# Side-chain changes in a minibinder against an epoxide hydrolase domain

The starting design was an 87-residue minibinder that laid two helices against a bacterial limonene-1,2-epoxide hydrolase domain-containing protein. All structures and binding outcomes here were predicted, not measured.

Target sequence: MTPLETVNAFIQALENRNVDAAVALVSDNCEYDNVPMGKVFGPEAISTMLKPMIEGCSEVAWPVHREAATGNYVFNERTDKFHMPFGWLEIPVTGVWEVIDGKITLWRDYFDMQTYLKQLPSA

Starting design: SEKELRSLRTIIKFYKALIKRYELNLVRVAREKKETRHRLKTGASESEEDDRTLLRDLKQERVNTKESKAEVKAKLAKVKAEYKRLQ

Modelled complex:
């Protein structure tokens, strides 16, 4: 798979709410960087971060609006949508990815933290 | 209602996971600050200017992470109070 195909397979796995399939595509030392939230490393940490969100929603849709690839790097602009018990949570995200030997080694998401937090109910 | 309580429990679980993410980031930042300071102290830096910049950025990241964690903790406290009220 090309780097672009690898990233889109990862997204598709999350849209299928299959975190285990998604983290099978990341490298042992994969940097997962949610820029407003910080970094974790490796498939176990990534799975631990993703499962509460993915398991808490009934539908995951991450439409990719724009994408490009150059060498080992992939860039995409998307809206990450999660159907939570309180309704849709929708986050505009720009992602920077690196893929080496068919494994994601970098997943860095830029997004506005307040856009995210304002959608979360206080009660 | 039972549906309302389940929704609140899902939200509580989600906020706790987010707080955990911030806590893990604080641990990472502390470790990298210590390593960066050690390189600067012992002359092991490949670039002292880069390591000073990294140290400054890590200090800012710690501040930002703590602020975000506090905001989520405040939301969690409110959701927990509502959960308790509806029990």
């Amino acid at each position: 798979m090309t780097p672009l195909e690898t990233v889109n397979a990862f997204i598709q796995a999350l849209e299928n709410r299959n975190v285990d399939a998604a983290v099978a595509l990341v490298s042992d030392n994969c940097e997962y960087d949610n820029v407003p939230m910080g970094k974790v490393f490796g498939p176990e940490a990534i799975s631990t971060m993703l499962k509460p969100m993915i398991e808490g929603c009934s539908e995951v849709a991450w439409p990719v609006h724009r994408e490009a690839a150059t060498g080992n790097y992939v860039f995409n602009e998307r809206t990450d949508k999660f159907h939570m018990p309180f309704g849709w949570l929708e986050i505009p995200v720009t992602g920077v990815w690196e893929v080496i030997d068919g494994k994601i080694t970098l997943w860095r998401d830029y997004f506005d933290m307040q856009t995210y937090l304002k959608q979360l109910p206080s009660a | 209602s039972e549906k309302e309580l389940r929704s609140l429990r899902t939200i509580i679980k989600f906020y706790k996971a987010l707080i955990k993410r911030y806590e893990l980031n604080l641990v990472r930042v502390a470790r990298e600050k210590k390593e960066t300071r050690h390189r600067l102290k012992t002359g092991a830096s490949e670039s002292e200017e880069d390591d000073r910049t990294l140290l400054r950025d890590l200090k800012q990241e710690r501040v930002n992470t703590k602020e975000s964690k506090a905001e989520v903790k405040a939301k969690l406290a409110k959701v927990k109070a509502e959960y308790k009220r509806l029990q």

Helix 1 made most of the interface. Its F14 lay among target M53, Y116 and L120, flanked by T10, I11 and Y15, while A17, R21 and R28 continued along the surface toward target K39. Helix 2 followed the target's C-terminal stretch, from Q114 to A123.

## The middle of helix 1

Step 1, R21->Q/E82->D, left predicted affinity about the same. Glutamine kept the arginine's contacts with target M37 and M49, and the shorter acid on helix 2 still reached target A123. Both new side chains apparently did much the same job as the old ones, and the starting design was retained.

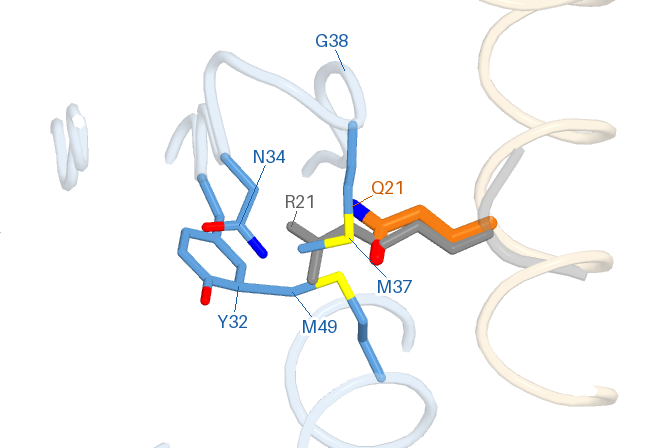
R21->Q near target Y32, N34, M37 and M49, with the old side chain gray, the new one orange and target residues blue. Dashes in these pictures mark polar contacts in a single prediction; the text goes by what most predictions agree on, which may be fewer bonds.

Step 2, F14->W, was strongly favored by the calculation. The larger ring kept target M53 and Y116, gave up target L120, and reached target F82, M84 and L89. The indole probably filled this hydrophobic patch more fully, though effects elsewhere may have contributed: binder K20 met target M49, and binder R21 gained contact with target V40 and a hydrogen bond to the backbone of target Y32. This became the best design so far.

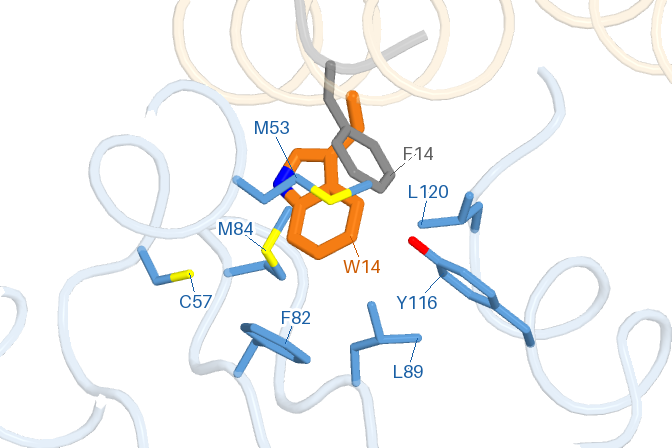
F14->W among target M53, F82, M84, L89, Y116 and L120.

In step 3, Y15->T, predicted affinity fell sharply. The tyrosine had rested against target L120 and hydrogen-bonded to the backbone of target P121, whereas threonine held no lasting contact and was presumably too short for either role. Binder L18, K20 and L24 also lost contacts, and new hydrogen bonds from binder S7 and W14 to the target backbone did not compensate. Y15 stayed.

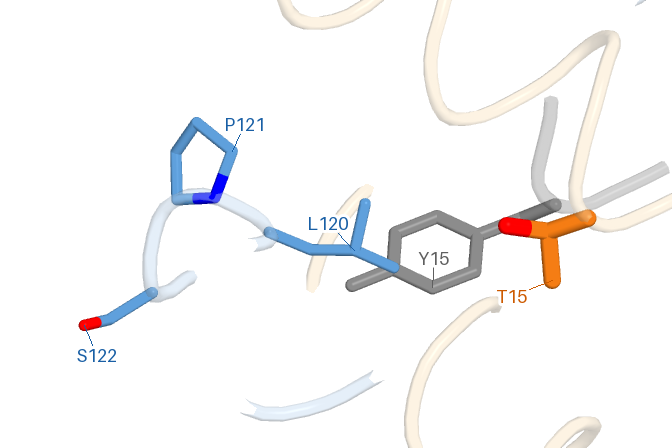
Y15->T beside target L120, P121 and S122.

## Helix 2 and the flanks of helix 1

The predicted effect of step 4, A77->K, was negative. Neither residue at this helix 2 position engaged the target consistently. Binder L24, on the other helix, lost touch with target M49, but the contacts did not explain how the lysine led to the result. The change was dropped.

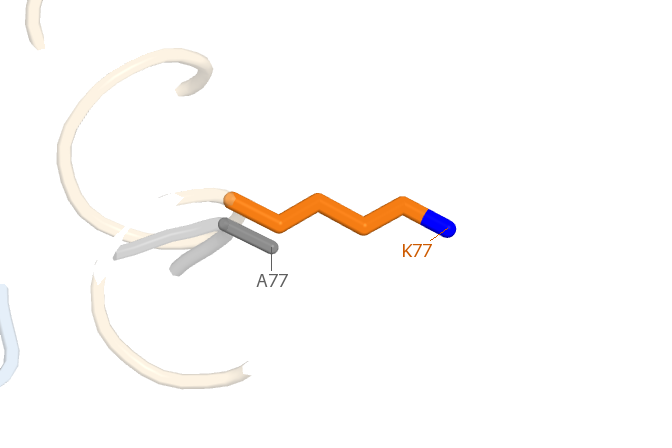
A77->K, with no target residue near enough to be drawn.

Step 5, E71->L, made the design much less likely to bind, by the model. The glutamate on helix 2 had only grazed target Q114 and L117, and leucine grazed just the latter. Binder K20 and R21 lost target M49 and V40, respectively. A polar side chain may better suit a position beside a glutamine, although such light contacts hardly accounted for so large a drop. E71 was kept.

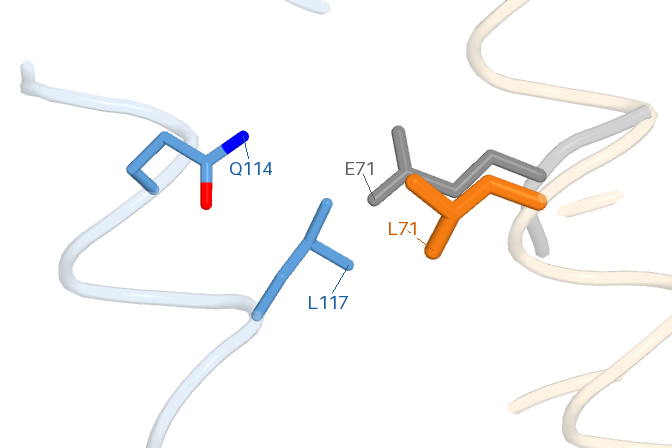
E71->L next to target Q114 and L117.

Step 6, L24->M/V79->A, was expected to hurt considerably. On helix 1, leucine had touched both target V40 and M49, while methionine met only M49. Binder R21 lost target V40 as well. On helix 2, alanine traded the valine's contact with target S122 for a faint one with target A123. Packing thinned at both sites, so either change could have been responsible, and neither was kept.

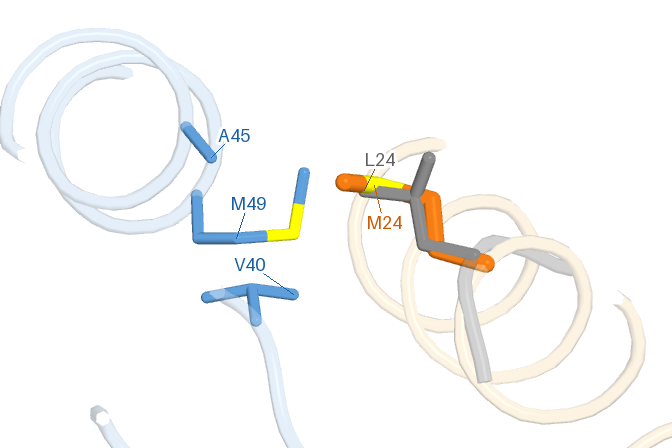
L24->M near target V40, A45 and M49.

Step 7, T10->H/V79->Y, was strongly disfavored. Histidine stayed against target G56 and P85 and added a hydrogen bond to the glycine's backbone. Tyrosine lay against target P121 and A123, bonding to the proline's backbone. Meanwhile binder R21 lost target V40 and its bond to the backbone of target G38, and binder L18 moved from target Y116 to M113. The bulkier pair may have nudged helix 1 out of place, and it was set aside.

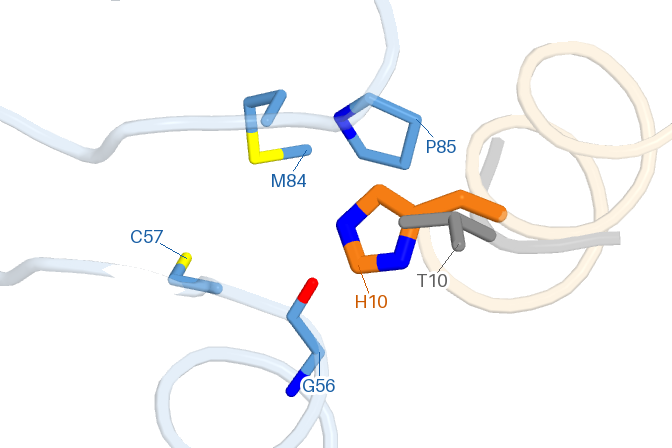
T10->H beside target G56, C57, M84 and P85.

## Where helix 1 meets the target's strands

With step 8, L24->V/R28->L, predicted affinity dropped steeply. Binder L24 had covered target V40 and M49, and binder R28 had lain against target K39 and F41. Removing a positive charge beside a lysine might have relieved repulsion, but the variant could not be placed reliably on the target. There were no trustworthy new contacts to interpret, and both original residues stayed.

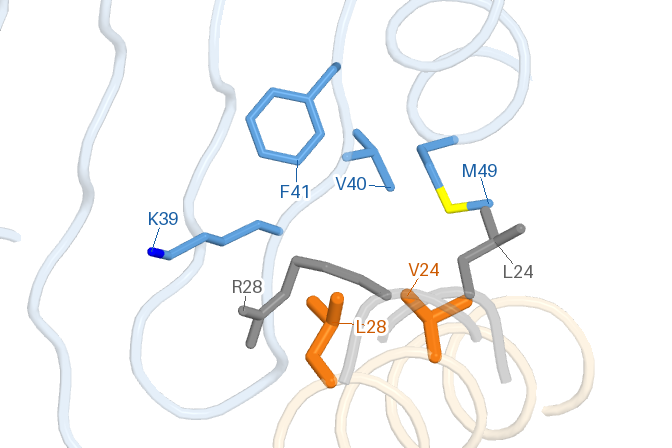
L24->V/R28->L with target K39, V40, F41 and M49.

Step 9, R21->I, had a large negative predicted effect. Arginine had hydrogen-bonded to the backbone at target Y32 and G38 while lying along target Y32, N34, M37, V40 and M49. Isoleucine kept only the methionines and was rejected. Glutamine had been tolerated in step 1, in a different background, which suggested that this site suited a flexible side chain with a polar tip better than a branched hydrocarbon.

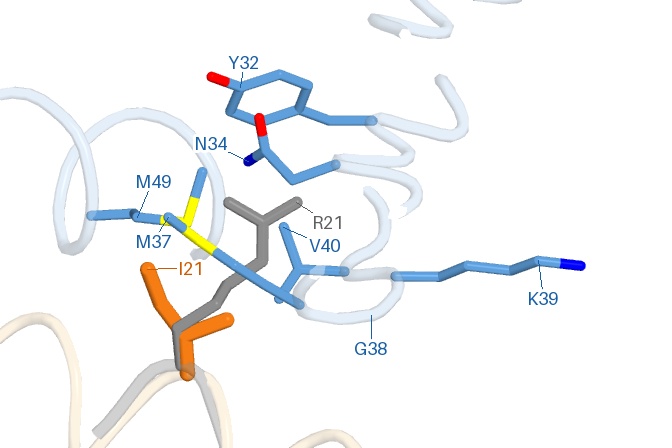
R21->I among target Y32, N34, M37, G38, V40 and M49.

## Along the binding face of helix 1

Step 10, W14->V/K75->Q, was roughly neutral in the calculation. Valine retained only target M53 from the tryptophan's broad patch, and glutamine on helix 2 skimmed target S122 just as lysine had. The contacts did not explain why losing so much packing cost so little, but the result argued against a strict need for a large ring. The best design so far kept W14 and K75.

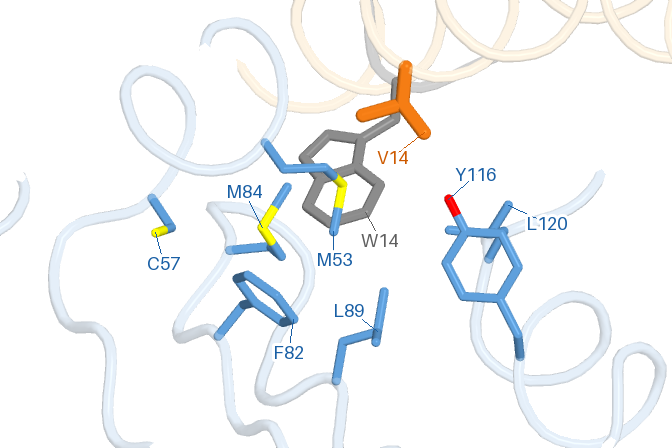
W14->V among target M53, F82, M84, L89 and Y116.

Step 11, T10->Y, lowered predicted affinity substantially. Tyrosine met the same target residues as threonine, G56 and P85, so its extra bulk found no new partner. Farther along the helix, binder K20 lost target M49, and binder R21 lost target Y32 and N34. As in step 7, a ring here seemed to disturb distant contacts, this time with no second change involved. T10 remained.

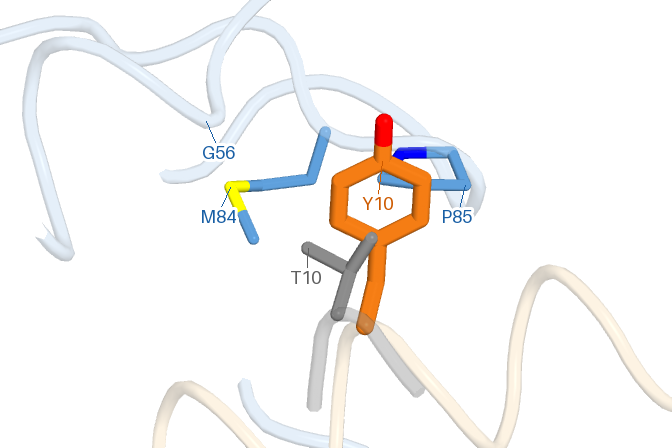
T10->Y beside target G56, M84 and P85.

After step 12, N25->I/K75->H, the model rated binding far less likely. Asparagine had sat against target G38 and hydrogen-bonded to the backbone of target K39. The variant adopted a different pose, with isoleucine against target F86 and P121, while histidine lost even the lysine's faint contact with target S122. Swapping a polar anchor for a hydrophobe may have encouraged the move, but the changes were not tested separately. Both were discarded.

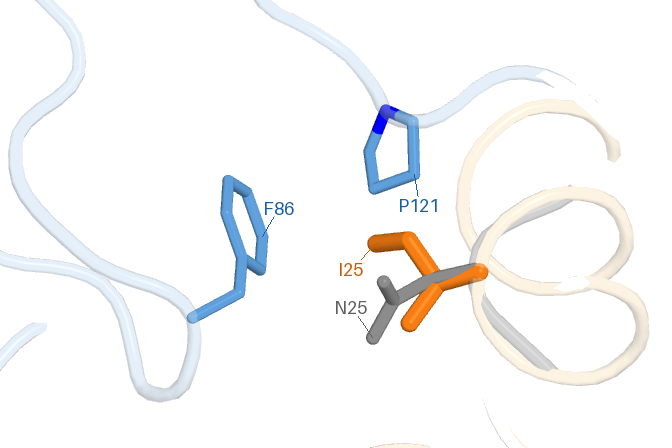
N25->I with target F86 and P121, the old binder overlaid on the new pose.

Step 13, T10->F/I11->K, was heavily disfavored by the calculation. Phenylalanine added target M84 and F86 to the threonine's contacts. Lysine kept target F86 and P121 and bonded to the proline's backbone. However, binder W14 lost target F82, and binder K20 lost target M49. The result matched the other rings tried at position 10, though a charge beside hydrophobic residues could also have been costly. Neither change was carried forward.

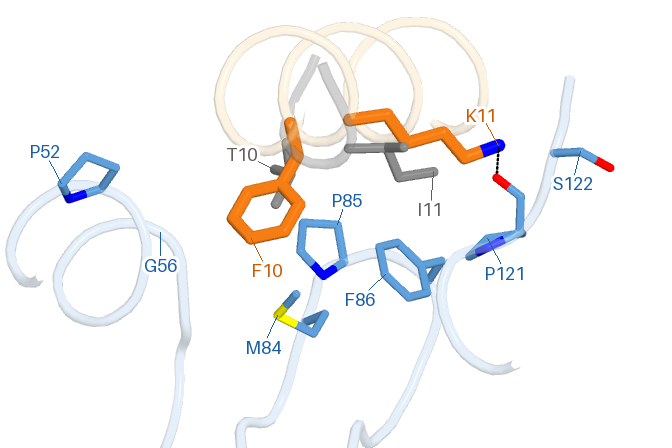
T10->F/I11->K near target G56, M84, P85, F86 and P121.

In step 14, Y22->F, predicted affinity rose. Tyrosine had touched target M37 alone, whereas phenylalanine reached both target M37 and M113. Removing the hydroxyl probably let the ring settle more comfortably against these nonpolar side chains. Some contacts elsewhere lapsed, while binder S7, N25 and E71 gained target P85, M37 and L117, respectively. The best design so far now carried W14 and F22.

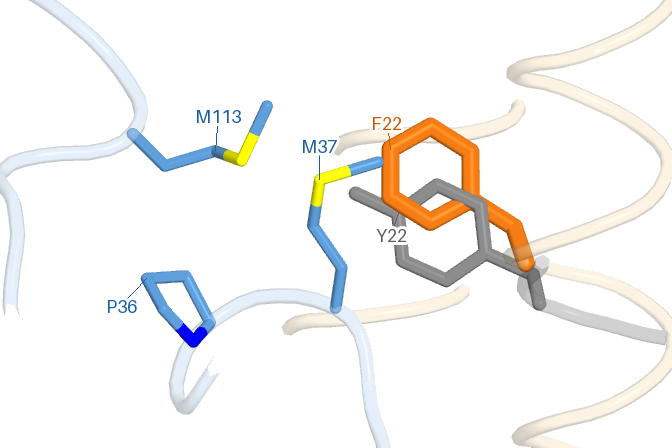
Y22->F beside target P36, M37 and M113.

Step 15, I11->L/K78->H, was expected neither to help nor to hurt. Leucine kept target F86 and added target P121. On helix 2, histidine only brushed target S122 and A123, where lysine had rested against the serine. Binder W14 also lost its packing with target Y116. Small gains and losses may have cancelled, and the pair was not adopted.

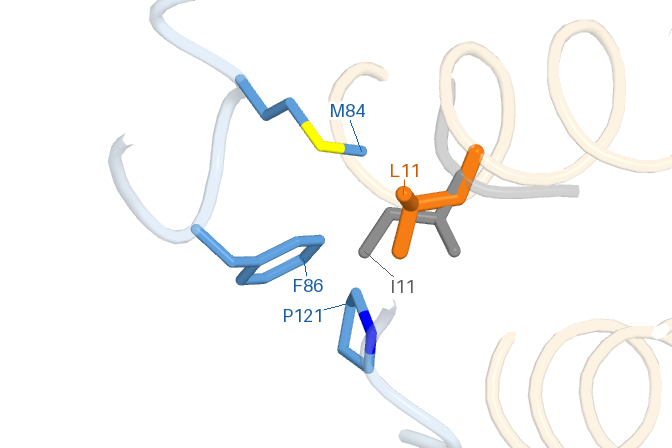
I11->L near target M84, F86 and P121.

The predicted effect of step 16, S7->D/W14->F, was positive. Aspartate touched target P85 as serine had. Phenylalanine kept target M53, M84 and Y116, but lost target F82 and L89 and the indole's hydrogen bond to target Y116. Binder I11 gained target P85, and binder K13 formed a salt bridge with target E55, which may have outweighed those losses. Tryptophan had been much preferred in step 2, so the ring's value might depend on its surroundings, or the aspartate might have compensated. Neither change could be credited alone, and both joined F22 in the best design so far.

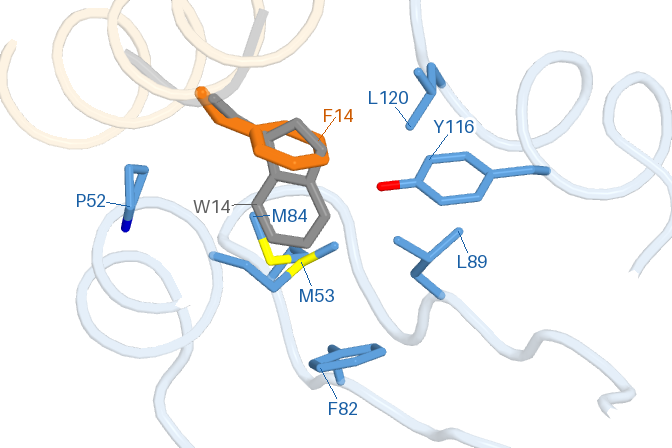
W14->F among target M53, F82, M84, L89 and Y116.

## Around target M113

Step 17, S68->F, made little difference to predicted affinity. The helix 2 serine had scarcely reached target M113 and L117, and phenylalanine made fuller contact with both. The added hydrophobic packing brought no clear benefit, for reasons the contacts did not reveal, and S68 stayed.

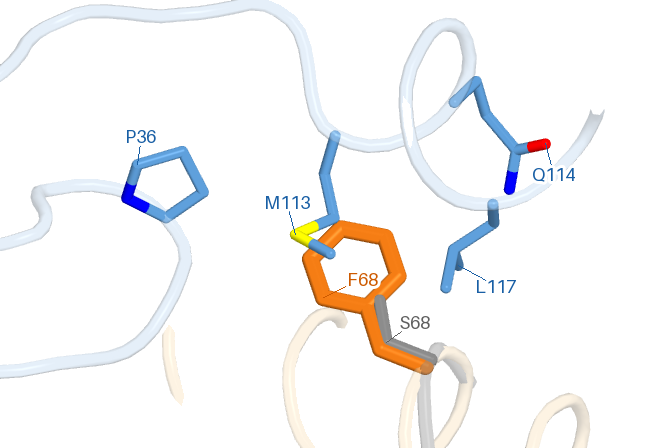
S68->F next to target P36, M113, Q114 and L117.

Step 18, F22->M/K78->L, was expected to hurt. Methionine only skimmed target M37 and M113, where the ring had sat against both, while leucine preserved the lysine's contact with target S122. Despite some gains elsewhere, binder R21 lost target M37 and binder E71 lost its hydrogen bond to target Q114. Looser packing at position 22 was a plausible cause, although it was not isolated. The pair was dropped.

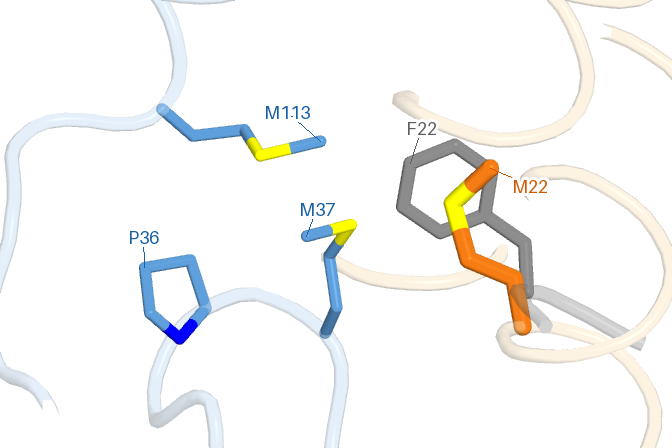
F22->M beside target P36, M37 and M113.

## The whole interface

The best design overall came from step 16. It differed from the start by S7->D/Y22->F, had a confidently modelled interface, and was predicted to be far more likely to bind.

Final design: SEKELRDLRTIIKFYKALIKRFELNLVRVAREKKETRHRLKTGASESEEDDRTLLRDLKQERVNTKESKAEVKAKLAKVKAEYKRLQ

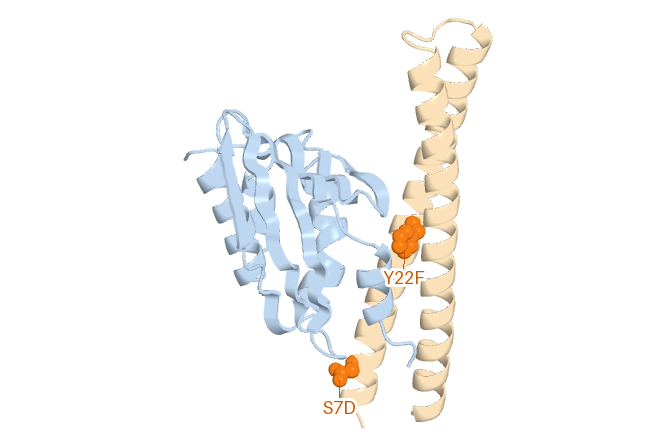
The final complex, with the target pale blue, the binder pale orange and the side chains that differ from the start as orange spheres.

The predictions favored a hydrophobic face on helix 1 with polar anchors around it. Single changes supported phenylalanine at binder position 22 against target M37 and M113, tyrosine at 15 reaching target L120 and P121, and arginine at 21 beside the target's strands. Position 14 held a hydrophobe against target M53 in every favored design, but no one size was consistently preferred. The best combination also included D7, an aliphatic residue at 11, K13 paired with target E55, and L24, N25 and R28 left intact. On helix 2, glutamate was preferred to leucine at 71, beside target Q114.

The calculation disfavored every variant with a ring in place of binder T10, as well as threonine at 15, isoleucine at 21 and lysine at 77. Paired changes that made binder position 25 or 28 hydrophobic altered the pose or left it uncertain. New local contacts were often not enough to raise predicted affinity when contacts elsewhere along helix 1 were lost.